A nanobody designed against an Hpt domain-containing protein from Noviherbaspirillum

Target sequence, which may be one domain of the protein: MTPPPVYRCCQPGLLFDAVDRDAVIFLDLAQVFHQETIARFDDIVRASAAGAFADMGYEAHSLKGTVGAVGATGLVQLLRDIETAGLEQRRPCTAEQLAQLQQQLQAARDDMAAFVATLQQPD

Starting nanobody (VHH) sequence: QVQLVESGGGLVQAGGSLRLSCAASGYPLGLLEMGWFRQAPGKEREGVAAMNAFDGNTLYADSVKGRFTISRDKGKNTVYLQMDSLKPEDTATYYCAASRYSSAFREYEHWGQGTQVTVSS

The two are predicted to dock like this:
């Protein structure tokens, strides 16, 4: 008997339910989630370092929506703070914010991968 | 294949209003971030409004805040751009765009053919 996965950062089942439990659509979105959480993080880092605070805020807004789709509430709050810093305060991310963002995004990717594995395992 | 078809463009006097529609097919609208872009002749294409698929959060260009509103009707698989208090500077070809995740005016995966909006003085 394989124990169920323990999800640390997000709730992949929320996205699965949102697609009416269509595994084909879910797997497609899970792949996009993986790619986007890497790409948008890199864009946030680049925009923050370049002083492009409007771009930083737009990228944070984009990534916030992506992680929200999987119920990653801690990531949503962190990205809301970064979005506000960029769009309203014209300030860069702190090193601590970027480190926390990177670590939590990886945890969310790990959660999604664990859920995908449950969809691909025969009973 | 996601397909997007814009409609509702036309000629309008400054101060007037217009509502653009974008009908989506080939993928459920509720799973797409929808955005509106515009391009005036000789200018770069710019983001106007976007709406996230799952949380409904919106993003607007500063030049249109308070005048333009993005909305959607999931039952009709259609997204709208209500444009109020139109100015000659709003004259452009308007494009609907879609992505499977939030893109915040960045790279969108699917694009419509565009609809012309002309605002006369």
């Amino acid at each position: 008997m394989t124990p169920p996965p323990v999800y640390r950062c997000c709730q992949p089942g929320l996205l699965f339910d949102a697609v009416d439990r269509d595994a084909v659509i879910f797997l497609d979105l899970a792949q996009v989630f993986h790619q986007e959480t890497i790409a948008r993080f890199d864009d946030i880092v680049r925009a923050s370092a370049a002083g492009a605070f409007a771009d930083m805020g737009y990228e944070a807004h984009s990534l916030k929506g992506t992680v929200g789709a999987v119920g990653a509430t801690g990531l949503v709050q962190l990205l809301r703070d970064i979005e506000t810093a960029g769009l309203e305060q014209r300030r860069p991310c702190t090193a601590e914010q970027l480190a926390q963002l990177q670590q939590q995004l990886q945890a969310a990717r790990d959660d999604m991968a664990a859920f995908v594995a449950t969809l691909q395992q025969p009973d | 294949q996601v397909q997007l078809v814009e409609s509702g463009g036309g000629l309008v006097q400054a101060g007037g209003s217009l509502r653009l529609s974008c009908a989506a097919s080939g993928y459920p609208l509720g799973l797409l971030e929808m955005g509106w872009f515009r391009q005036a002749p000789g200018k770069e294409r710019e983001g106007v409004a976007a709406m996230n698929a799952f949380d409904g959060n919106t993003l607007y260009a500063d030049s249109v805040k308070g005048r333009f509103t993005i909305s959607r009707d999931k039952g009709k698989n259609t997204v709208y751009l209500q444009m109020d208090s139109l100015k000659p500077e709003d004259t452009a070809t308007y494009y609907c765009a879609a992505s499977r995740y939030s893109s915040a005016f960045r790279e969108y995966e699917h694009w419509g053919q565009g609809t012309q909006v002309t605002v006369s003085s």

The target site was mostly helical. It included nonpolar residues (L15, V19, I25, L29, V32, F33, A69), polar ones (Y58, H61, S62, T66), acids (D20, D22, D28, E36, D55, E59, E83) and bases (R40, K64). Residues are numbered sequentially along each chain, not by an antibody scheme. All structures were computer models, and every binding outcome was predicted rather than measured. The starting nanobody could not be placed reliably on the target and served as the first best design so far.

Design 1. The binder received F54Y in CDR2, with Y101G and S102I in CDR3, and the predicted verdict was an impaired binder. Neither version settled into a dependable position on the target, so contacts could not explain the decline. The swaps were dropped.

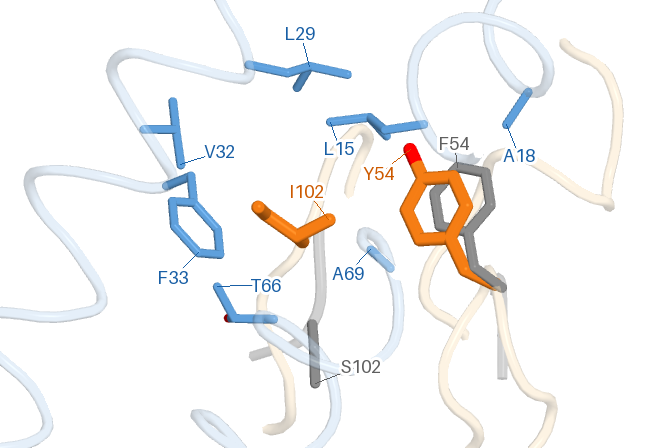
Binder swaps S102I and F54Y near target L15, L29, F33 and A69, with the old binder laid onto the new pose (old side chains gray, new ones orange, target residues blue). In every panel, a dashed line is a polar contact in that particular model; the discussion ignores those that don't recur across predictions.

Design 2. Modelled binding strength for the binder's Y101F variant was higher than for the best design so far. The complex now had a defined arrangement, with this CDR3 phenylalanine resting against target L29, V32, F33 and T66. That largely nonpolar patch probably suited an aromatic ring, although there were no dependable tyrosine contacts to show why the hydroxyl made a difference. Y101F was carried forward.

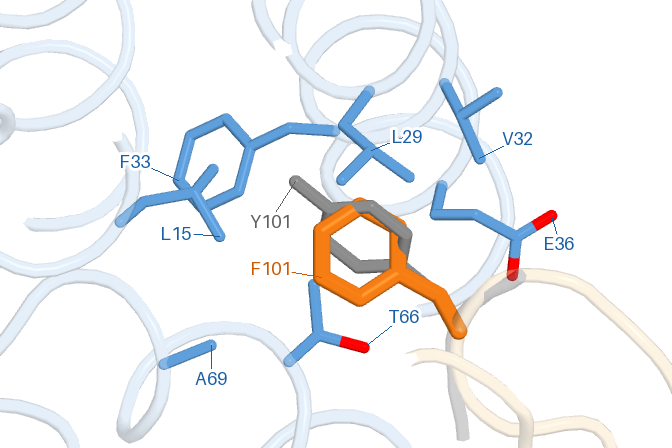
Binder Y101F among target L29, V32, F33 and T66.

Design 3. What F54E in the binder's CDR2 produced was weaker predicted binding. The phenylalanine had lain against target L15 and A69, and with glutamate the binder could no longer be placed reliably. Neither target side chain can compensate a charge, which probably made an acid a poor fit. F54 was restored.

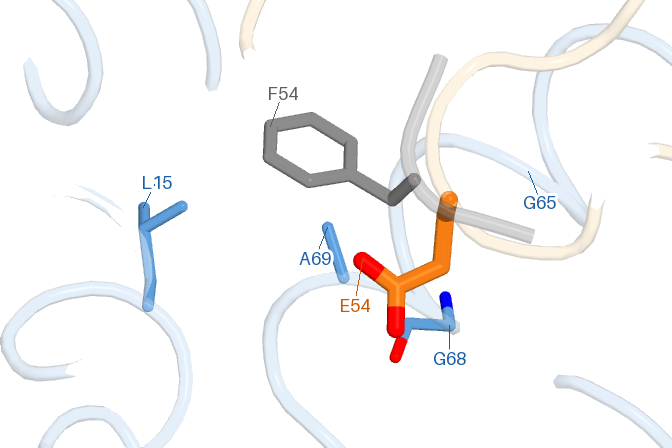
Binder F54E near target L15 and A69, with the variant laid onto the earlier design's pose.

Design 4. Introducing E33G in CDR1 and N57D in CDR2 of the binder gave much tighter computed binding. N57 had only grazed target H61 and K64, whereas D57 sat against H61 and formed a salt bridge with K64, despite the like charge of target E83 nearby. Binder F105 also gained contact with target Y58. Position 33 had no lasting contact before or after. The salt bridge was a plausible source of the gain, but the swaps were not tested separately. Both were kept.

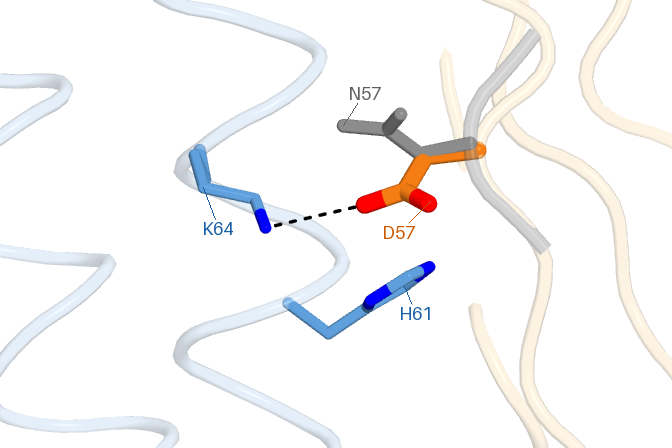
Binder N57D beside target H61 and K64.

Design 5. Relative to the best design so far, the binder's CDR2 swaps D57G and L59K were predicted to strongly disfavor complex formation. Glycine gave up the salt bridge to target K64 and the contact with H61. Binder L59 had touched target Y58 and H61, but lysine retained only Y58. Binder N52 also left target G65, and binder S102 lost its packing and backbone hydrogen bond with target S62. The losses suggested a general loosening around H61, for which either swap could have been responsible. Neither was kept.

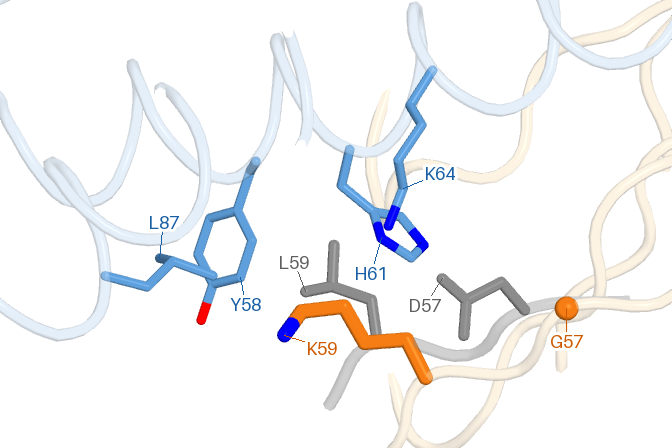
Binder L59K and D57G near target Y58, H61 and K64.

Design 6. For P28T in the binder's CDR1, the modelled verdict was a roughly equivalent binder. Neither proline nor threonine made persistent contact with the target, which fitted the lack of effect. P28 stayed.

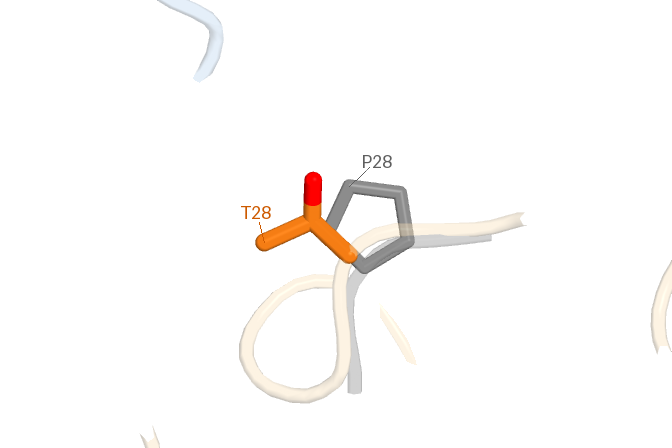
Binder P28T, with no target residue close enough to be drawn.

Design 7. Predicted binding strength for the binder's R106K variant, in CDR3, was about level with the best design so far. Arginine had formed salt bridges with target E36 and E59 and a hydrogen bond to S62, while lying against the like-charged R40. Lysine lost the E36 and S62 interactions, kept E59, gained a salt bridge with target D43 and remained near R40. Either positive side chain could apparently find partners among these acids. R106 was retained.

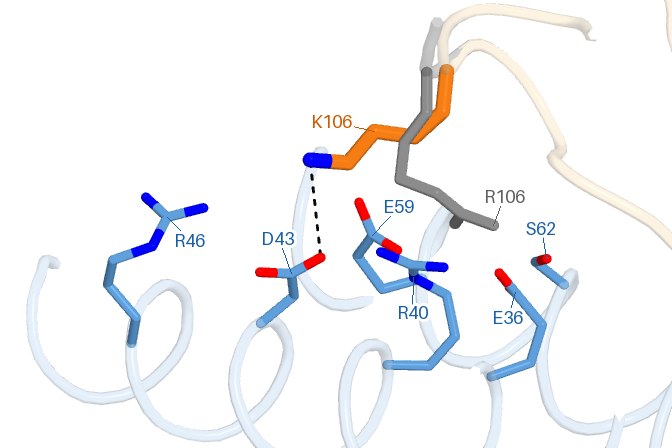
Binder R106K among target E36, R40, D43, E59 and S62.

Design 8. Together, S102H and F105M in the binder's CDR3 produced weaker computed binding. S102 had fitted against target S62 and made a backbone hydrogen bond to it, whereas histidine only brushed target E36, R40 and S62. Methionine preserved the contact that F105 had made with target Y58. The bulkier histidine may have displaced the loop, though losing the ring at 105 could also have mattered. Both swaps were discarded.

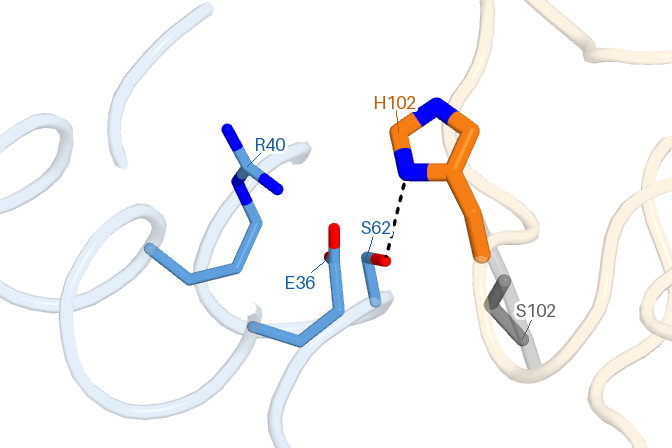
Binder S102H near target E36, R40 and S62.

Design 9. With L29R and L31Y in CDR1 and F54L in CDR2 of the binder, the model predicted tighter binding. Binder L29 had made no stable contact, but arginine reached target V19, D20 and I25 and formed a salt bridge with D20. Y31 gave up the contact of L31 with target V19, and L54 kept target A69 while losing L15 and A18. The binder shifted on the target: its S103 and the backbone of its A104 gained hydrogen bonds to target S62, while its N52 lost hydrogen bonds to target H61 and contact with G65. Arginine seemed well matched to a spot offering both nonpolar surface and an acid, but no swap could be credited alone. All were carried forward.

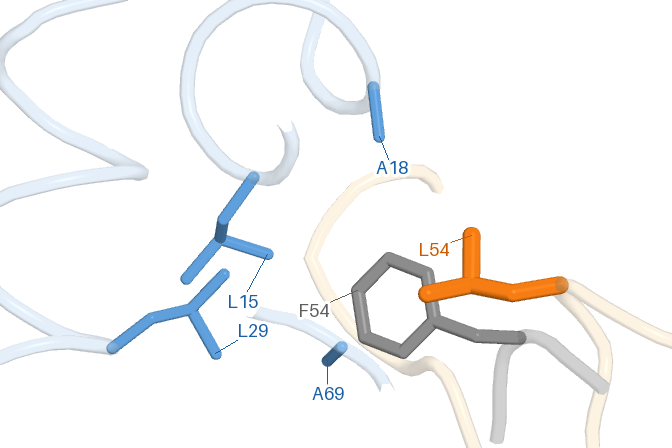
Binder F54L near target L15, A18, L29 and A69.

Design 10. The binder swaps G30W in CDR1 and L54Y and D57N in CDR2 were expected to make complex formation much less favorable than for the best design so far. G30 had only skimmed target I25 and L29, whereas tryptophan lay against V19 and I25. Y54 added target G68 to the A69 contact. N57, however, lost the salt bridge to target K64. Binder F101 left target L15, and the hydrogen bonding to target S62 passed from binder S103 and A104 back to S102. The lost charge pair, or displacement by the larger rings, may have outweighed the added packing. The swaps were dropped.

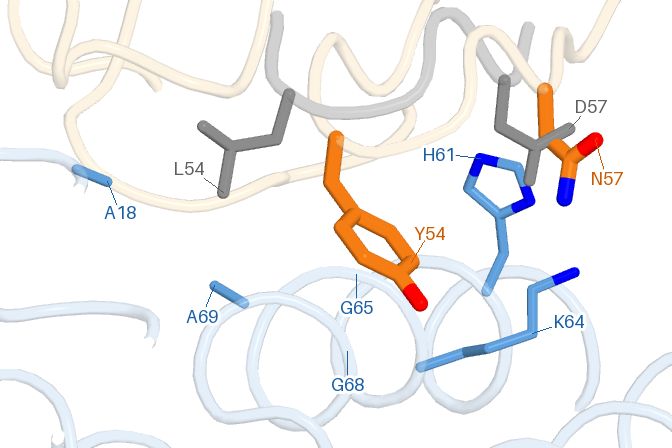
Binder L54Y and D57N near target H61, K64, G68 and A69.

Design 11. P28T was tried in the binder's now altered CDR1, and the predicted verdict was an essentially equivalent binder. The position again had no lasting target contact. Binder E107 came close to the like-charged target E36 without evident cost. The swap was not kept.

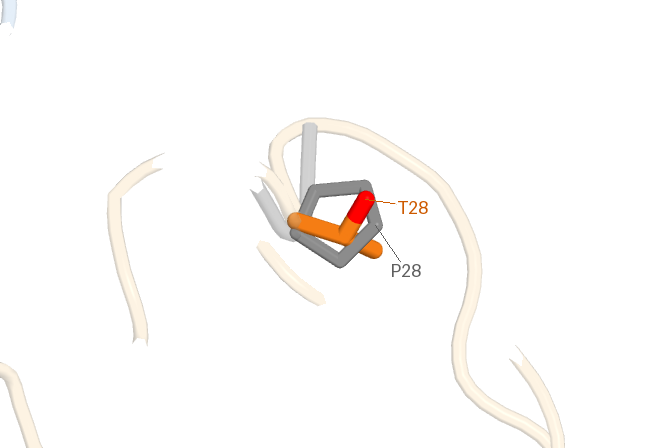
Binder P28T, with no target residue near enough to show.

Design 12. Computed binding strength for the binder carrying D57E in CDR2 and F105S in CDR3 was far lower than for the best design so far. Glutamate preserved the salt bridge to target K64. Serine at 105 lost the contact with target Y58 and only grazed S62, and binder S103 lost its hydrogen bond to that serine. Removing the large side chain from Y58 was the likelier cause, although a cost from the longer acid could not be excluded. Both swaps were rejected.

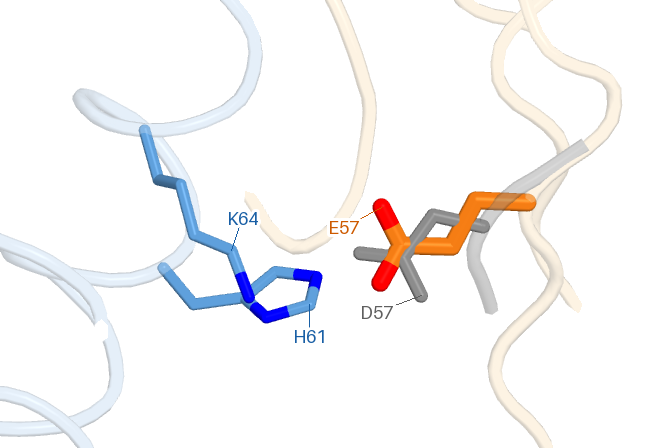
Binder D57E beside target H61 and K64.

Design 13. Reverting the binder's CDR3 with F101Y left modelled binding about unaltered. Both rings contacted target L15, L29, V32, F33, T66 and A69, and tyrosine added a hydrogen bond to the backbone of target L29. The patch thus appeared to accept either ring, and the advantage of phenylalanine in design 2 seemed to depend on the rest of the binder. F101 stayed.

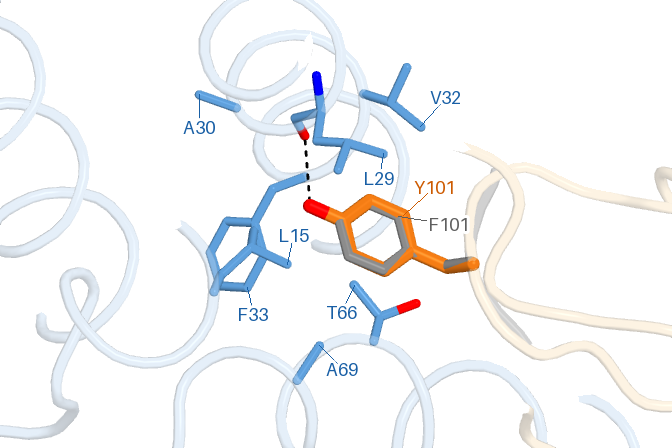
Binder F101Y among target L15, L29, V32, F33, T66 and A69.

Design 14. Introducing G30R in CDR1 with S102E and F105R in CDR3 of the binder gave much looser predicted binding. R30 touched target I25 and formed a salt bridge with D28. Where S102 had made only glancing contacts, E102 hydrogen-bonded to target H61. R105 stayed against target Y58 and added a salt bridge with D55. Meanwhile, binder F101 lost target L15 and binder S103 lost its hydrogen bond to target S62. The new contacts did not explain the decline, which may have reflected a disturbed CDR3 or the cost of partly burying charges. None of the swaps was kept.

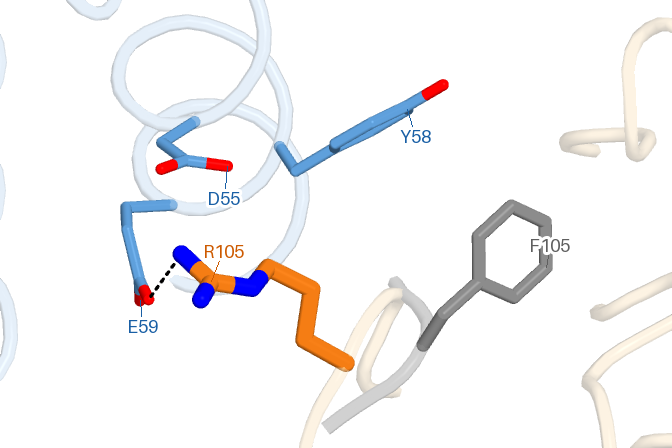
Binder F105R near target D55, Y58 and E59.

Design 15. Compared with the best design so far, R100L and F101L in the binder's CDR3 were computed to strongly disfavor complex formation. L100 still lay against target L29 and V32 but lacked arginine's salt bridge to D28. L101 kept target V32, F33 and T66 but lost L15, L29 and A69. Binder S103 and A104 also lost their hydrogen bonds to target S62, with binder S102 forming one instead and A104 merely touching it. Leucine probably filled the patch less well than a ring, but that effect could not be separated from the lost charge pair. Both swaps were dropped.

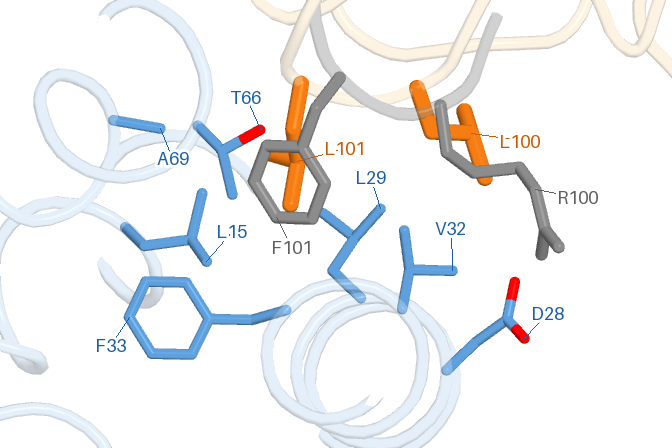
Binder F101L and R100L near target L15, D28, L29, V32 and F33.

Design 16. For A53L in the binder's CDR2, the predicted verdict was an improved binder. Neither side chain made persistent target contact, and the only new feature was the approach of binder E107 to the like-charged target E36. The contacts therefore did not explain the gain, though leucine may have supported the loop from within. The swap was kept.

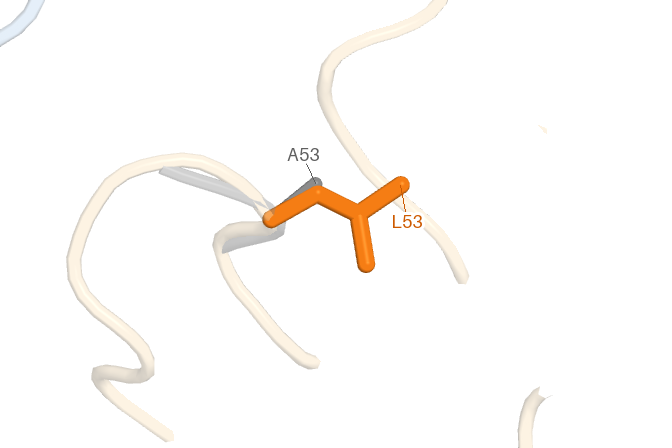
Binder A53L, with no target residue within drawing range.

Design 16 was the best overall, carrying L29R, L31Y, E33G, A53L, F54L, N57D and Y101F. Its interface was modelled with confidence, and its predicted binding was far better than that of the start.

Final nanobody sequence: QVQLVESGGGLVQAGGSLRLSCAASGYPRGYLGMGWFRQAPGKEREGVAAMNLLDGDTLYADSVKGRFTISRDKGKNTVYLQMDSLKPEDTATYYCAASRFSSAFREYEHWGQGTQVTVSS

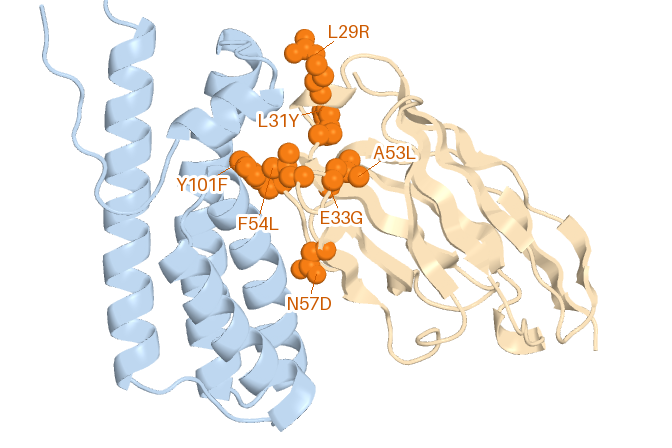
The whole final complex, with the target pale blue, the binder pale orange and the side chains that differ from the start as orange spheres.

The predictions favored an interface centered on CDR3. Binder position 101 called for an aromatic ring in the patch formed by target L15, L29, V32, F33, T66 and A69. Binder F105 and A104 lay against target Y58, binder L59 spanned Y58 and H61, and binder S103 and the A104 backbone hydrogen-bonded to target S62. Around these contacts, the favored design matched the target's charges: binder D57 with K64, binder R100 with D28, and binder R106, where lysine had also served, with D55 and E59. Binder R29 finished against target D20 and I25, with a salt bridge to D22 and a hydrogen bond to the V19 backbone. The predictions also favored leucine at binder 53 and a nonpolar residue at binder 54, facing target A69, and were indifferent between proline and threonine at binder 28.

The clearest thing to avoid was an acid at binder 54. Predicted binding also fell in designs that removed the charge at binder 57 or 100, replaced the ring at 105, put a nonaromatic residue at 101, or enlarged 30 or 102, although each of those swaps came with others. Extra contacts alone were no guide, since designs that added them while unsettling CDR3 at target L15 and S62 were predicted to bind far more weakly.